Scientist: This site on an Fe-S protein from Pseudacidovorax mixes greasy valines and isoleucines with arginines and exposed loop backbone. A binder has to cover the hydrocarbon without stranding the polar groups.

The target is: MSGPDVDTPQRPLAARAALMREAVRQGLEPVPSPCVNVCRMSATSGLCEGCFRTIEEIRLWSRSTDTARLAVWDQVLARSAPPVG

The starting minibinder is: SLPRGRISRREARRLIRREERILERLMREALSRAAERKRRFGEGAAREAEERLERAKDSIRRRASVLLNFLRLQGFPDLADEFMDEAQIILAQ

Predicted structure:
């Protein structure tokens, strides 16, 4: 069976968070990465353009507990939200 | 080149380590070329040097994506995530 098309546009981070929450609810481990591709790091914000993690958060990911990974998810979602007002 | 059949998790890790070494070398070479271009042609070439560096990074990303997708198809999404993050670290040098 063919998998998803690799040229499929990246889903919004909030939609990927919903998929992450479902995976966690089903007991799937470890907490999945918020990135789906190798993306550019923004020179202006210092964040990955696809997942909004800092490079340090990316460096720590593989050694992080699921609790720490979930905290990073909370941060990236806050960073990706449209400005208030 | 990538194996045609199913691979073990151990083999996947070997492919990842090999690819990471290749990406490291390619990134180091791209940075070296950009620095040399600036030395030879001065700051007037800085924009062109940066543009060439970004094109080299795009090529490295495309190469990394081949293994990334292969790992996903092989059923190693956790290893794919680890490799993806390491590739981003390499490109952020």

Colleague: All the structures are predicted, and every binding outcome is computed from them, not measured. Binder helices 2 and 3 meet the target's Ser33–Arg40 loop, and helix 3 also reaches the target helix carrying Ile55 and Ile58. Each round mutates the best binder so far, the reference.

Scientist: Glu29, in helix 1, has no steady target contact. Gln88, in helix 3, hydrogen-bonds to target Asn37's backbone and touches Val38. Would E29R/Q88A disrupt binding?

Colleague: No, predicted binding improves greatly, and this becomes the reference. Ala88 rests against target Cys39, while Arg29 stays uninvolved. A small residue may fit the loop better, though neither mutation is isolated.

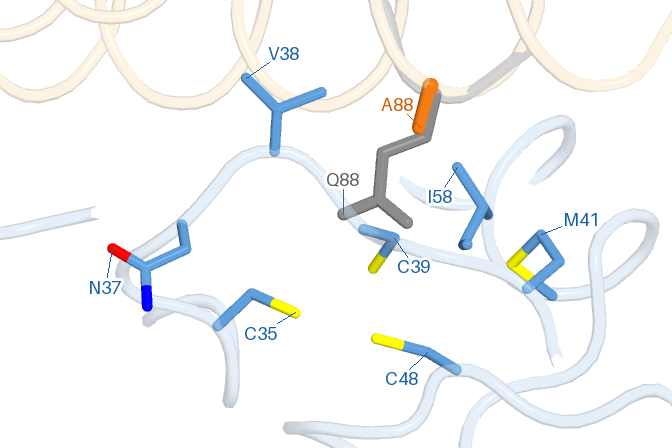
Q88A, with the old side chain gray, the new orange, and target residues including Asn37, Val38 and Cys39 blue. Only one of the repeated predictions is pictured each time, with dashes for its possible hydrogen bonds; the discussion ignores those that don't recur across predictions.

Scientist: In helix 2, Glu54 grazes target Arg40. Binder Arg61 lies against target Val38 and the like-charged Arg40, and hydrogen-bonds to Cys39's backbone. Is E54Q/R61F worth pursuing?

Colleague: No, it is predicted to bind far worse, with no reliable placement. Phenylalanine's ring cannot donate that hydrogen bond, which may outweigh any relief of charge repulsion.

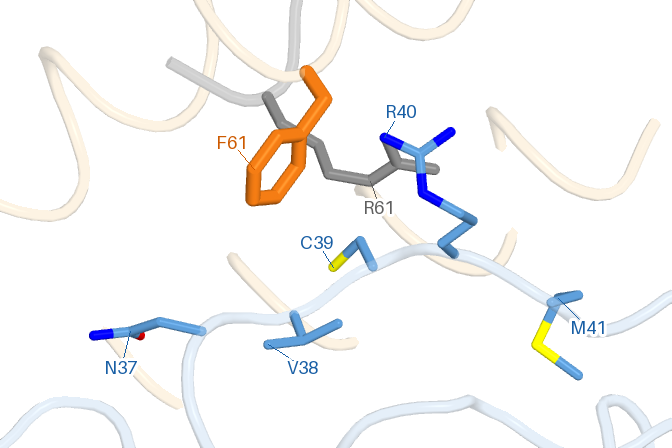
R61F beside target Val38, Cys39 and Arg40.

Scientist: Arg72, in helix 2, hydrogen-bonds to target Val36's backbone. Suppose R72K is present. Is the binder poorer?

Colleague: Yes, much poorer in the prediction. Lys72 only brushes target Asn37, the binder shifts, and its Met84 loses target Val36. Charge is conserved, so arginine's reach and bonding geometry probably matter.

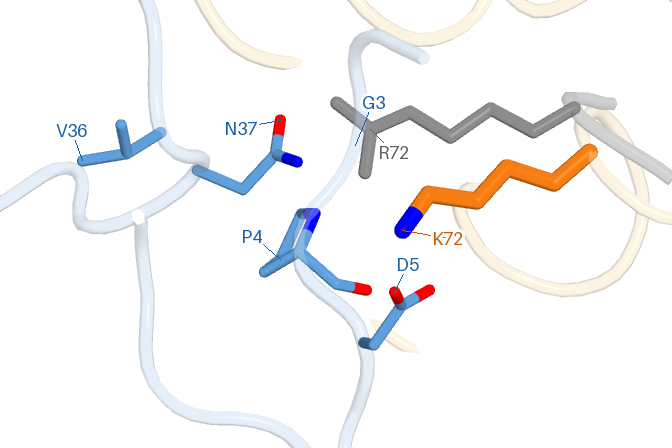
R72K near target Val36 and Asn37.

Scientist: Binder Arg61 and Ala88 both contact target Cys39. Would R61H/A88S disrupt binding?

Colleague: Yes, the predicted loss is severe, and no convincing complex emerges. Histidine may fall short of the backbone, and serine adds a hydroxyl needing a partner. Either could be responsible.

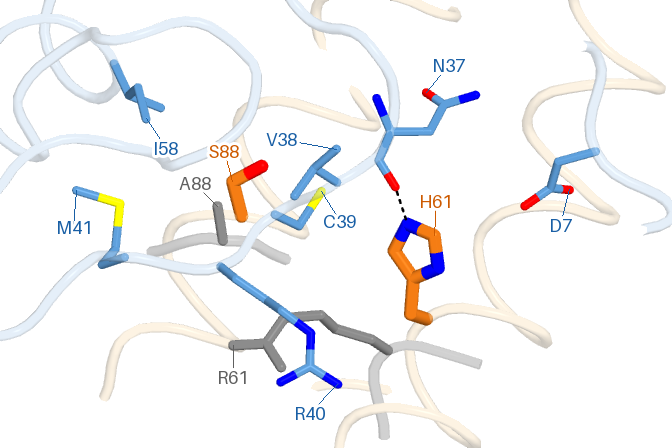
R61H/A88S around target Val38, Cys39 and Arg40.

Scientist: Leu68, in helix 2, skims target Val36 and Val38. Ile89, in helix 3, presses against target Ile58 and Arg59. Is L68I/I89T worth pursuing?

Colleague: No, modelled binding is far weaker. The binder moves, with Ile68 grazing only target Val38 and Thr89 keeping only target Arg59. Losing hydrophobic contact with target Ile58 is a plausible cause.

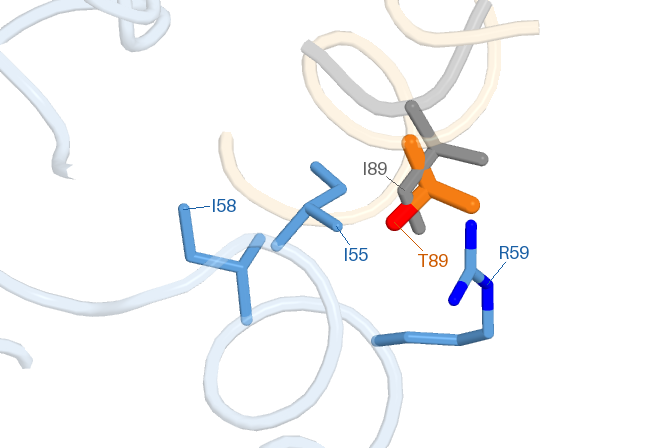
I89T facing target Ile55, Ile58 and Arg59.

Scientist: Binder Arg61 holds the target loop, and nearby Ala64 lightly touches target Val38. Does R61Q/A64P make a poorer binder?

Colleague: Yes, it is expected to be far poorer, and its position becomes uncertain. Glutamine is shorter than arginine, and proline may distort helix 2.

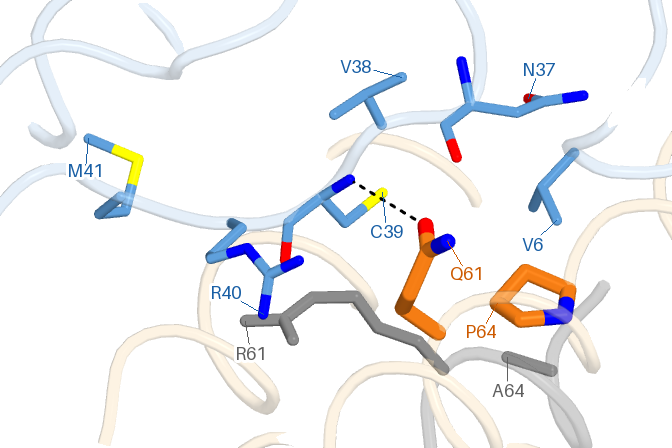
R61Q/A64P near target Val38 and Cys39.

Scientist: Ser65, in helix 2, has no consistent target partner. Would S65M disrupt binding?

Colleague: Yes, computed binding falls sharply, although Met65 gains contact with target Asn37. Perhaps a long, greasy side chain suits that polar amide poorly.

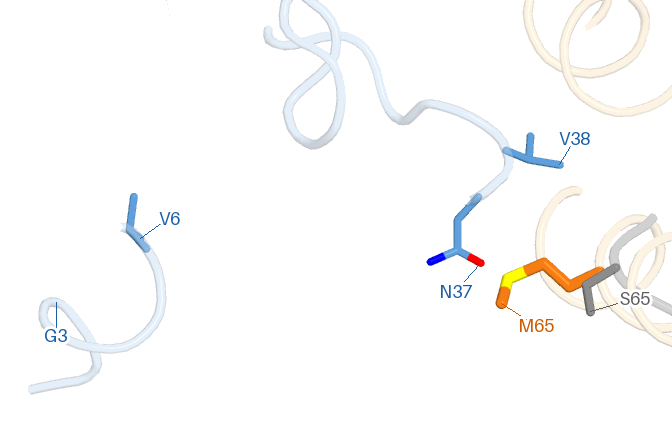
S65M beside target Asn37 and Val38.

Scientist: Binder Arg61 spans target Val38 to Arg40, while its neighbour Arg62 touches target Val6. Is R61K/R62I worth pursuing?

Colleague: No, predicted binding is much worse. Lys61 bonds to target Val38's backbone instead of Cys39's and loses the packing, yet remains near Arg40's positive charge. Binder Ile62 has no lasting contact. Both losses may contribute.

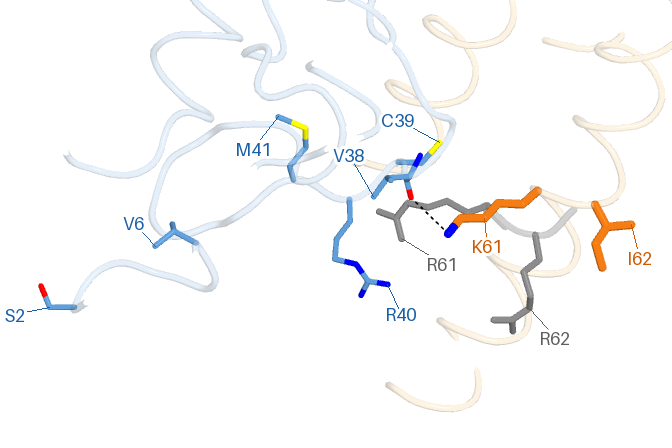
R61K/R62I with target Val6, Val38 and Arg40.

Scientist: In helix 2, Asn69 grazes target Asp5, and Arg72 bonds to target Val36. Suppose N69L/R72V is present. Is the binder poorer?

Colleague: Yes, far poorer as modelled, with no dependable docking. Valine's side chain cannot replace the backbone hydrogen bond, a likely cost, though Leu69 may share the blame.

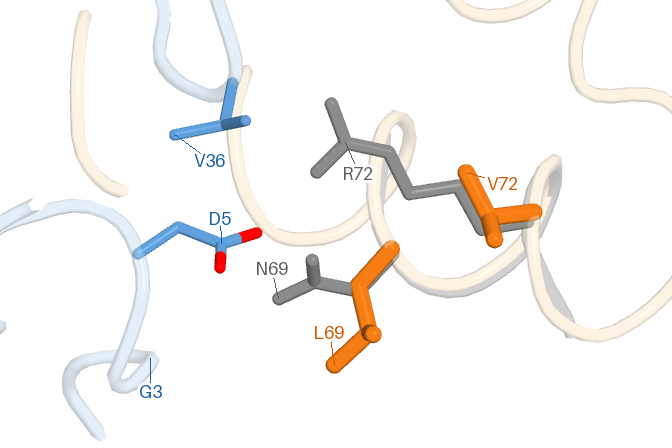
N69L/R72V overlaid on the reference pose, near target Asp5 and Val36.

Scientist: Arg4, in a binder loop, has no steady target contact, and Leu68 skims target Val36 and Val38. Would R4S/L68A disrupt binding?

Colleague: Yes, predicted binding drops steeply. Ser4 stays uninvolved, Ala68 grazes target Asn37, and the binder shifts. Its Arg72 trades target Val36's backbone for Asn37, while its Arg61 and Met84 give up packing against the target valines for Cys39. Leucine may help set the alignment.

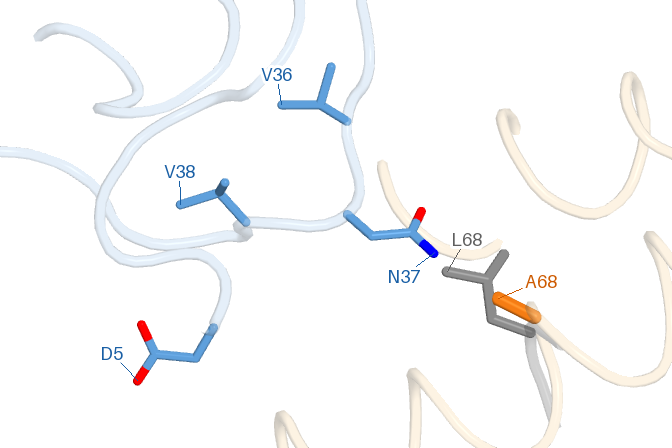
L68A near target Val36, Asn37 and Val38.

Scientist: Binder Arg61 bonds to target Cys39, and Ile89 covers target Ile58 and Arg59. Is R61K/I89G worth pursuing?

Colleague: No, expected binding is far worse, without a clear bound arrangement. Lysine lacks arginine's branched bonding group, while glycine removes a hydrophobic side chain and may loosen helix 3.

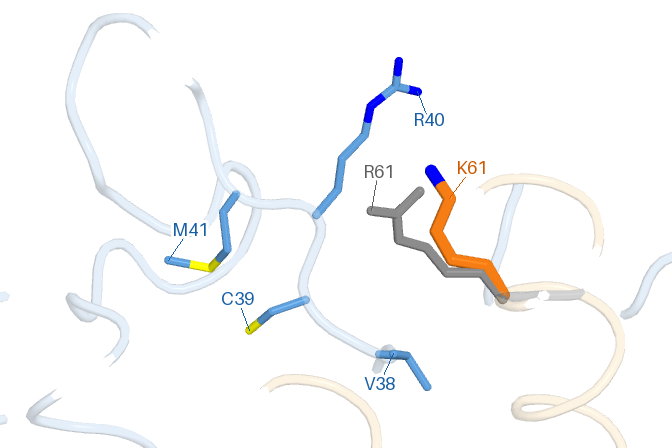
R61K overlaid on the reference pose, beside target Val38, Cys39 and Arg40.

Scientist: Binder Ala88 sits against target Cys39. Does A88L make a poorer binder?

Colleague: Yes, a much poorer one by prediction, and it finds no definite seat. There is probably too little room for leucine.

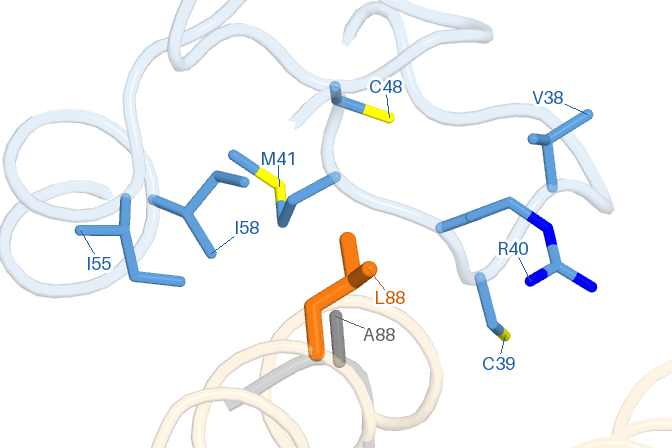
A88L among target Val38, Cys39, Met41 and Ile58.

Scientist: Binder Arg72 bonds to target Val36, and Ala88 meets target Cys39. Would R72Y/A88V disrupt binding?

Colleague: Yes, modelled binding suffers badly. The binder repositions, with Tyr72 against target Pro4 and Val88 against target Val38 and Met41. The new packing apparently cannot offset the lost hydrogen bond, the added bulk, or both.

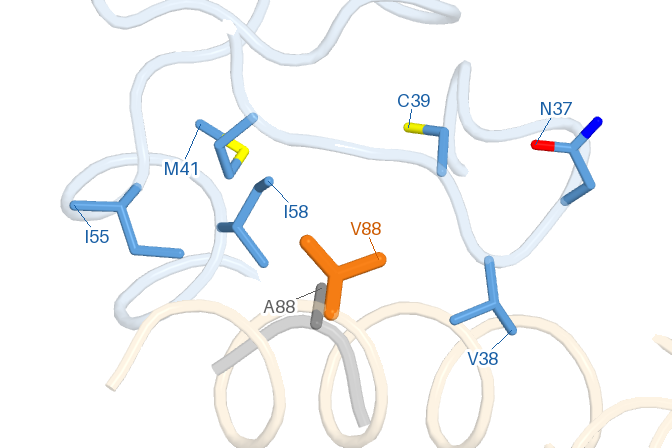
A88V beside target Val38, Cys39 and Met41.

Scientist: Binder Ser65 lacks a steady partner, and Asp81, in helix 3, just reaches target Ser33. Is S65K/D81Y worth pursuing?

Colleague: No, it is predicted to bind worse. Lys65 meets target Val6 and Tyr81 leans on target Ser33, so the contacts don't explain the decline.

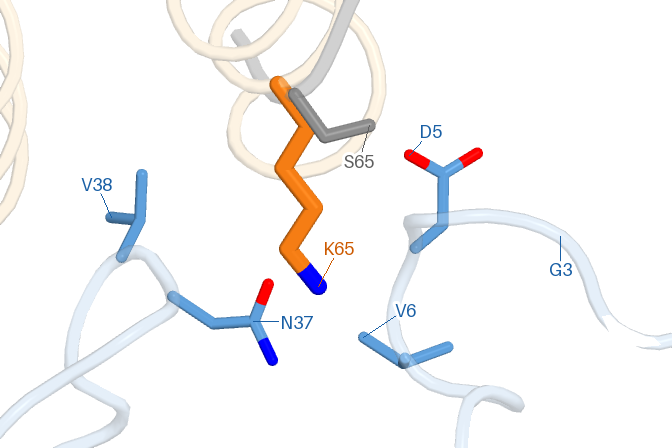
S65K near target Val6 and Asn37.

Scientist: Binder Glu54 brushes target Arg40, and Leu68 brushes target Val36 and Val38. Suppose E54G/L68I is present. Is the binder poorer?

Colleague: No, predicted binding is about the same, and the reference stays. Gly54 loses its contact and Ile68 still grazes target Val38. This tolerance points toward I89T as the main problem in L68I/I89T.

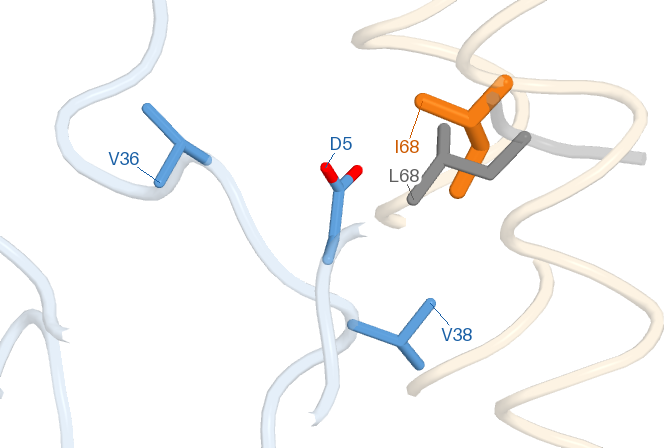
L68I beside target Val36 and Val38.

Scientist: Leu31, in helix 1, makes no regular target contact, while Leu68 skims those same target valines. Would L31I/L68A disrupt binding?

Colleague: Yes, the computed loss is large. Ile31 stays uninvolved and Ala68 grazes target Asn37. The binder shifts, gaining contacts with target Asn37 and Cys35, but its Arg61 loses packing against target Val38, and its Arg72 and Met84 lose their hold on target Val36. Two similar rearrangements implicate the shared L68A.

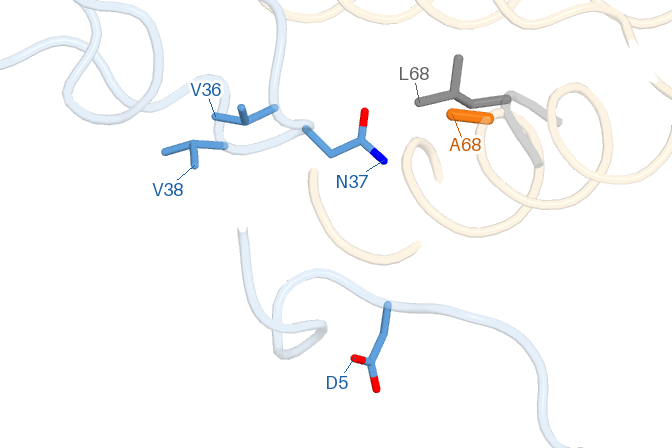
L68A with target Asp5, Val36, Asn37 and Val38.

Scientist: Met84, in helix 3, lies along target Cys35, Val36, Asn37 and Val38. Is M84Y worth pursuing?

Colleague: No, predicted binding is far weaker, with no trustworthy placement. A bulky, rigid ring probably crowds the loop.

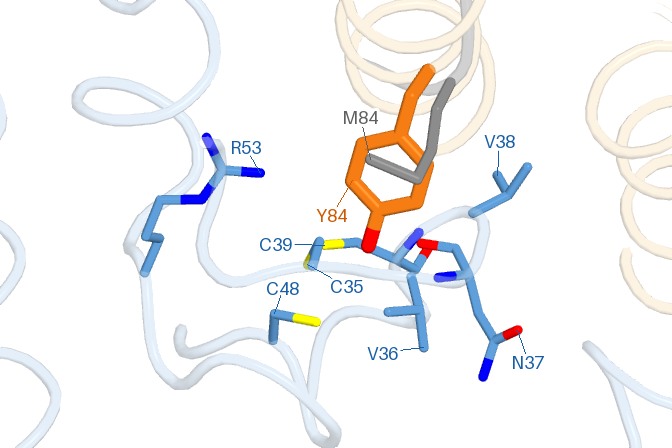
M84Y overlaid on the reference pose, by target Cys35 through Cys39.

Scientist: Binder Met84 covers that stretch from target Cys35 to Val38. Does M84A make a poorer binder?

Colleague: No, a better one in the prediction, and it becomes the reference. Ala84 keeps only target Val38. The binder shifts so that its Ser65 hydrogen-bonds to target Asn37, its Leu68 rests on that asparagine, and its Asp81 forms a salt bridge with target Arg16, although its Ala88 leaves target Cys39. Removing bulk seems to let other residues engage.

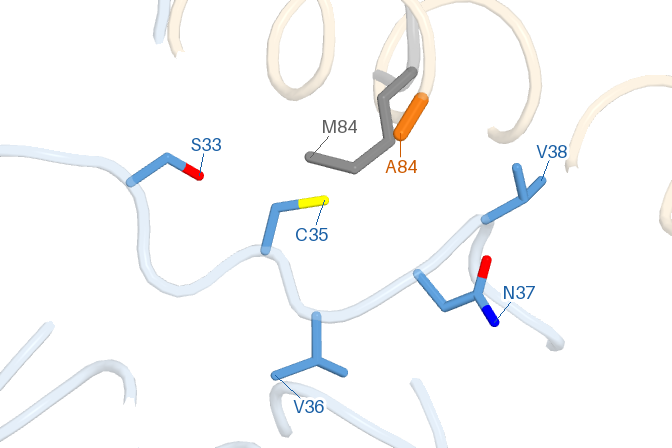
M84A beside target Cys35, Val36, Asn37 and Val38.

Scientist: Which design is best overall?

Colleague: The one carrying E29R/M84A/Q88A, predicted to bind far better than the start: SLPRGRISRREARRLIRREERILERLMRRALSRAAERKRRFGEGAAREAEERLERAKDSIRRRASVLLNFLRLQGFPDLADEFADEAAIILAQ

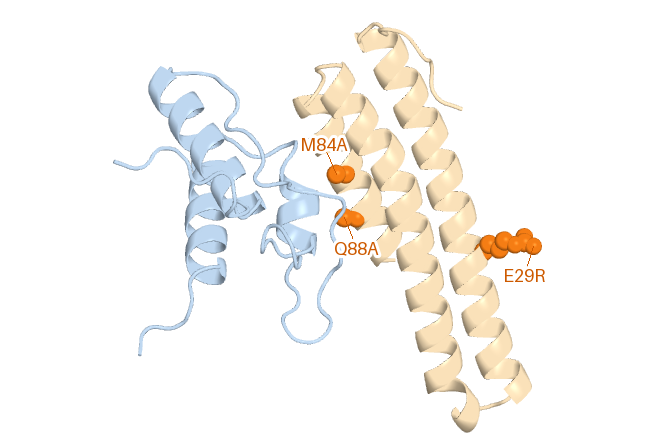
The final complex, with the target pale blue, the binder pale orange, and the E29R/M84A/Q88A side chains as orange spheres.

Scientist: What does this target want from a binder?

Colleague: The predictions favor arginines at binder positions 61 and 72, reaching the backbones of target Cys39 and Val36, though Arg61 is never mutated alone. Between them, they favor small, polar Ser65 and leucine or isoleucine at 68.

On helix 3, they favor alanine at 84 and probably 88, with hydrophobic Ile89 against target Ile58. The final model also pairs binder Asp81 and Asp85 with target Arg16 and Arg53, sets binder Ala64 and Ala87 against target Val38, and puts binder Ala92 on target Ile55.

They disfavor replacing either arginine, even with lysine, shrinking 68 or 89, and placing bulky side chains at 65, 84 or 88, where the target loop seems to need room.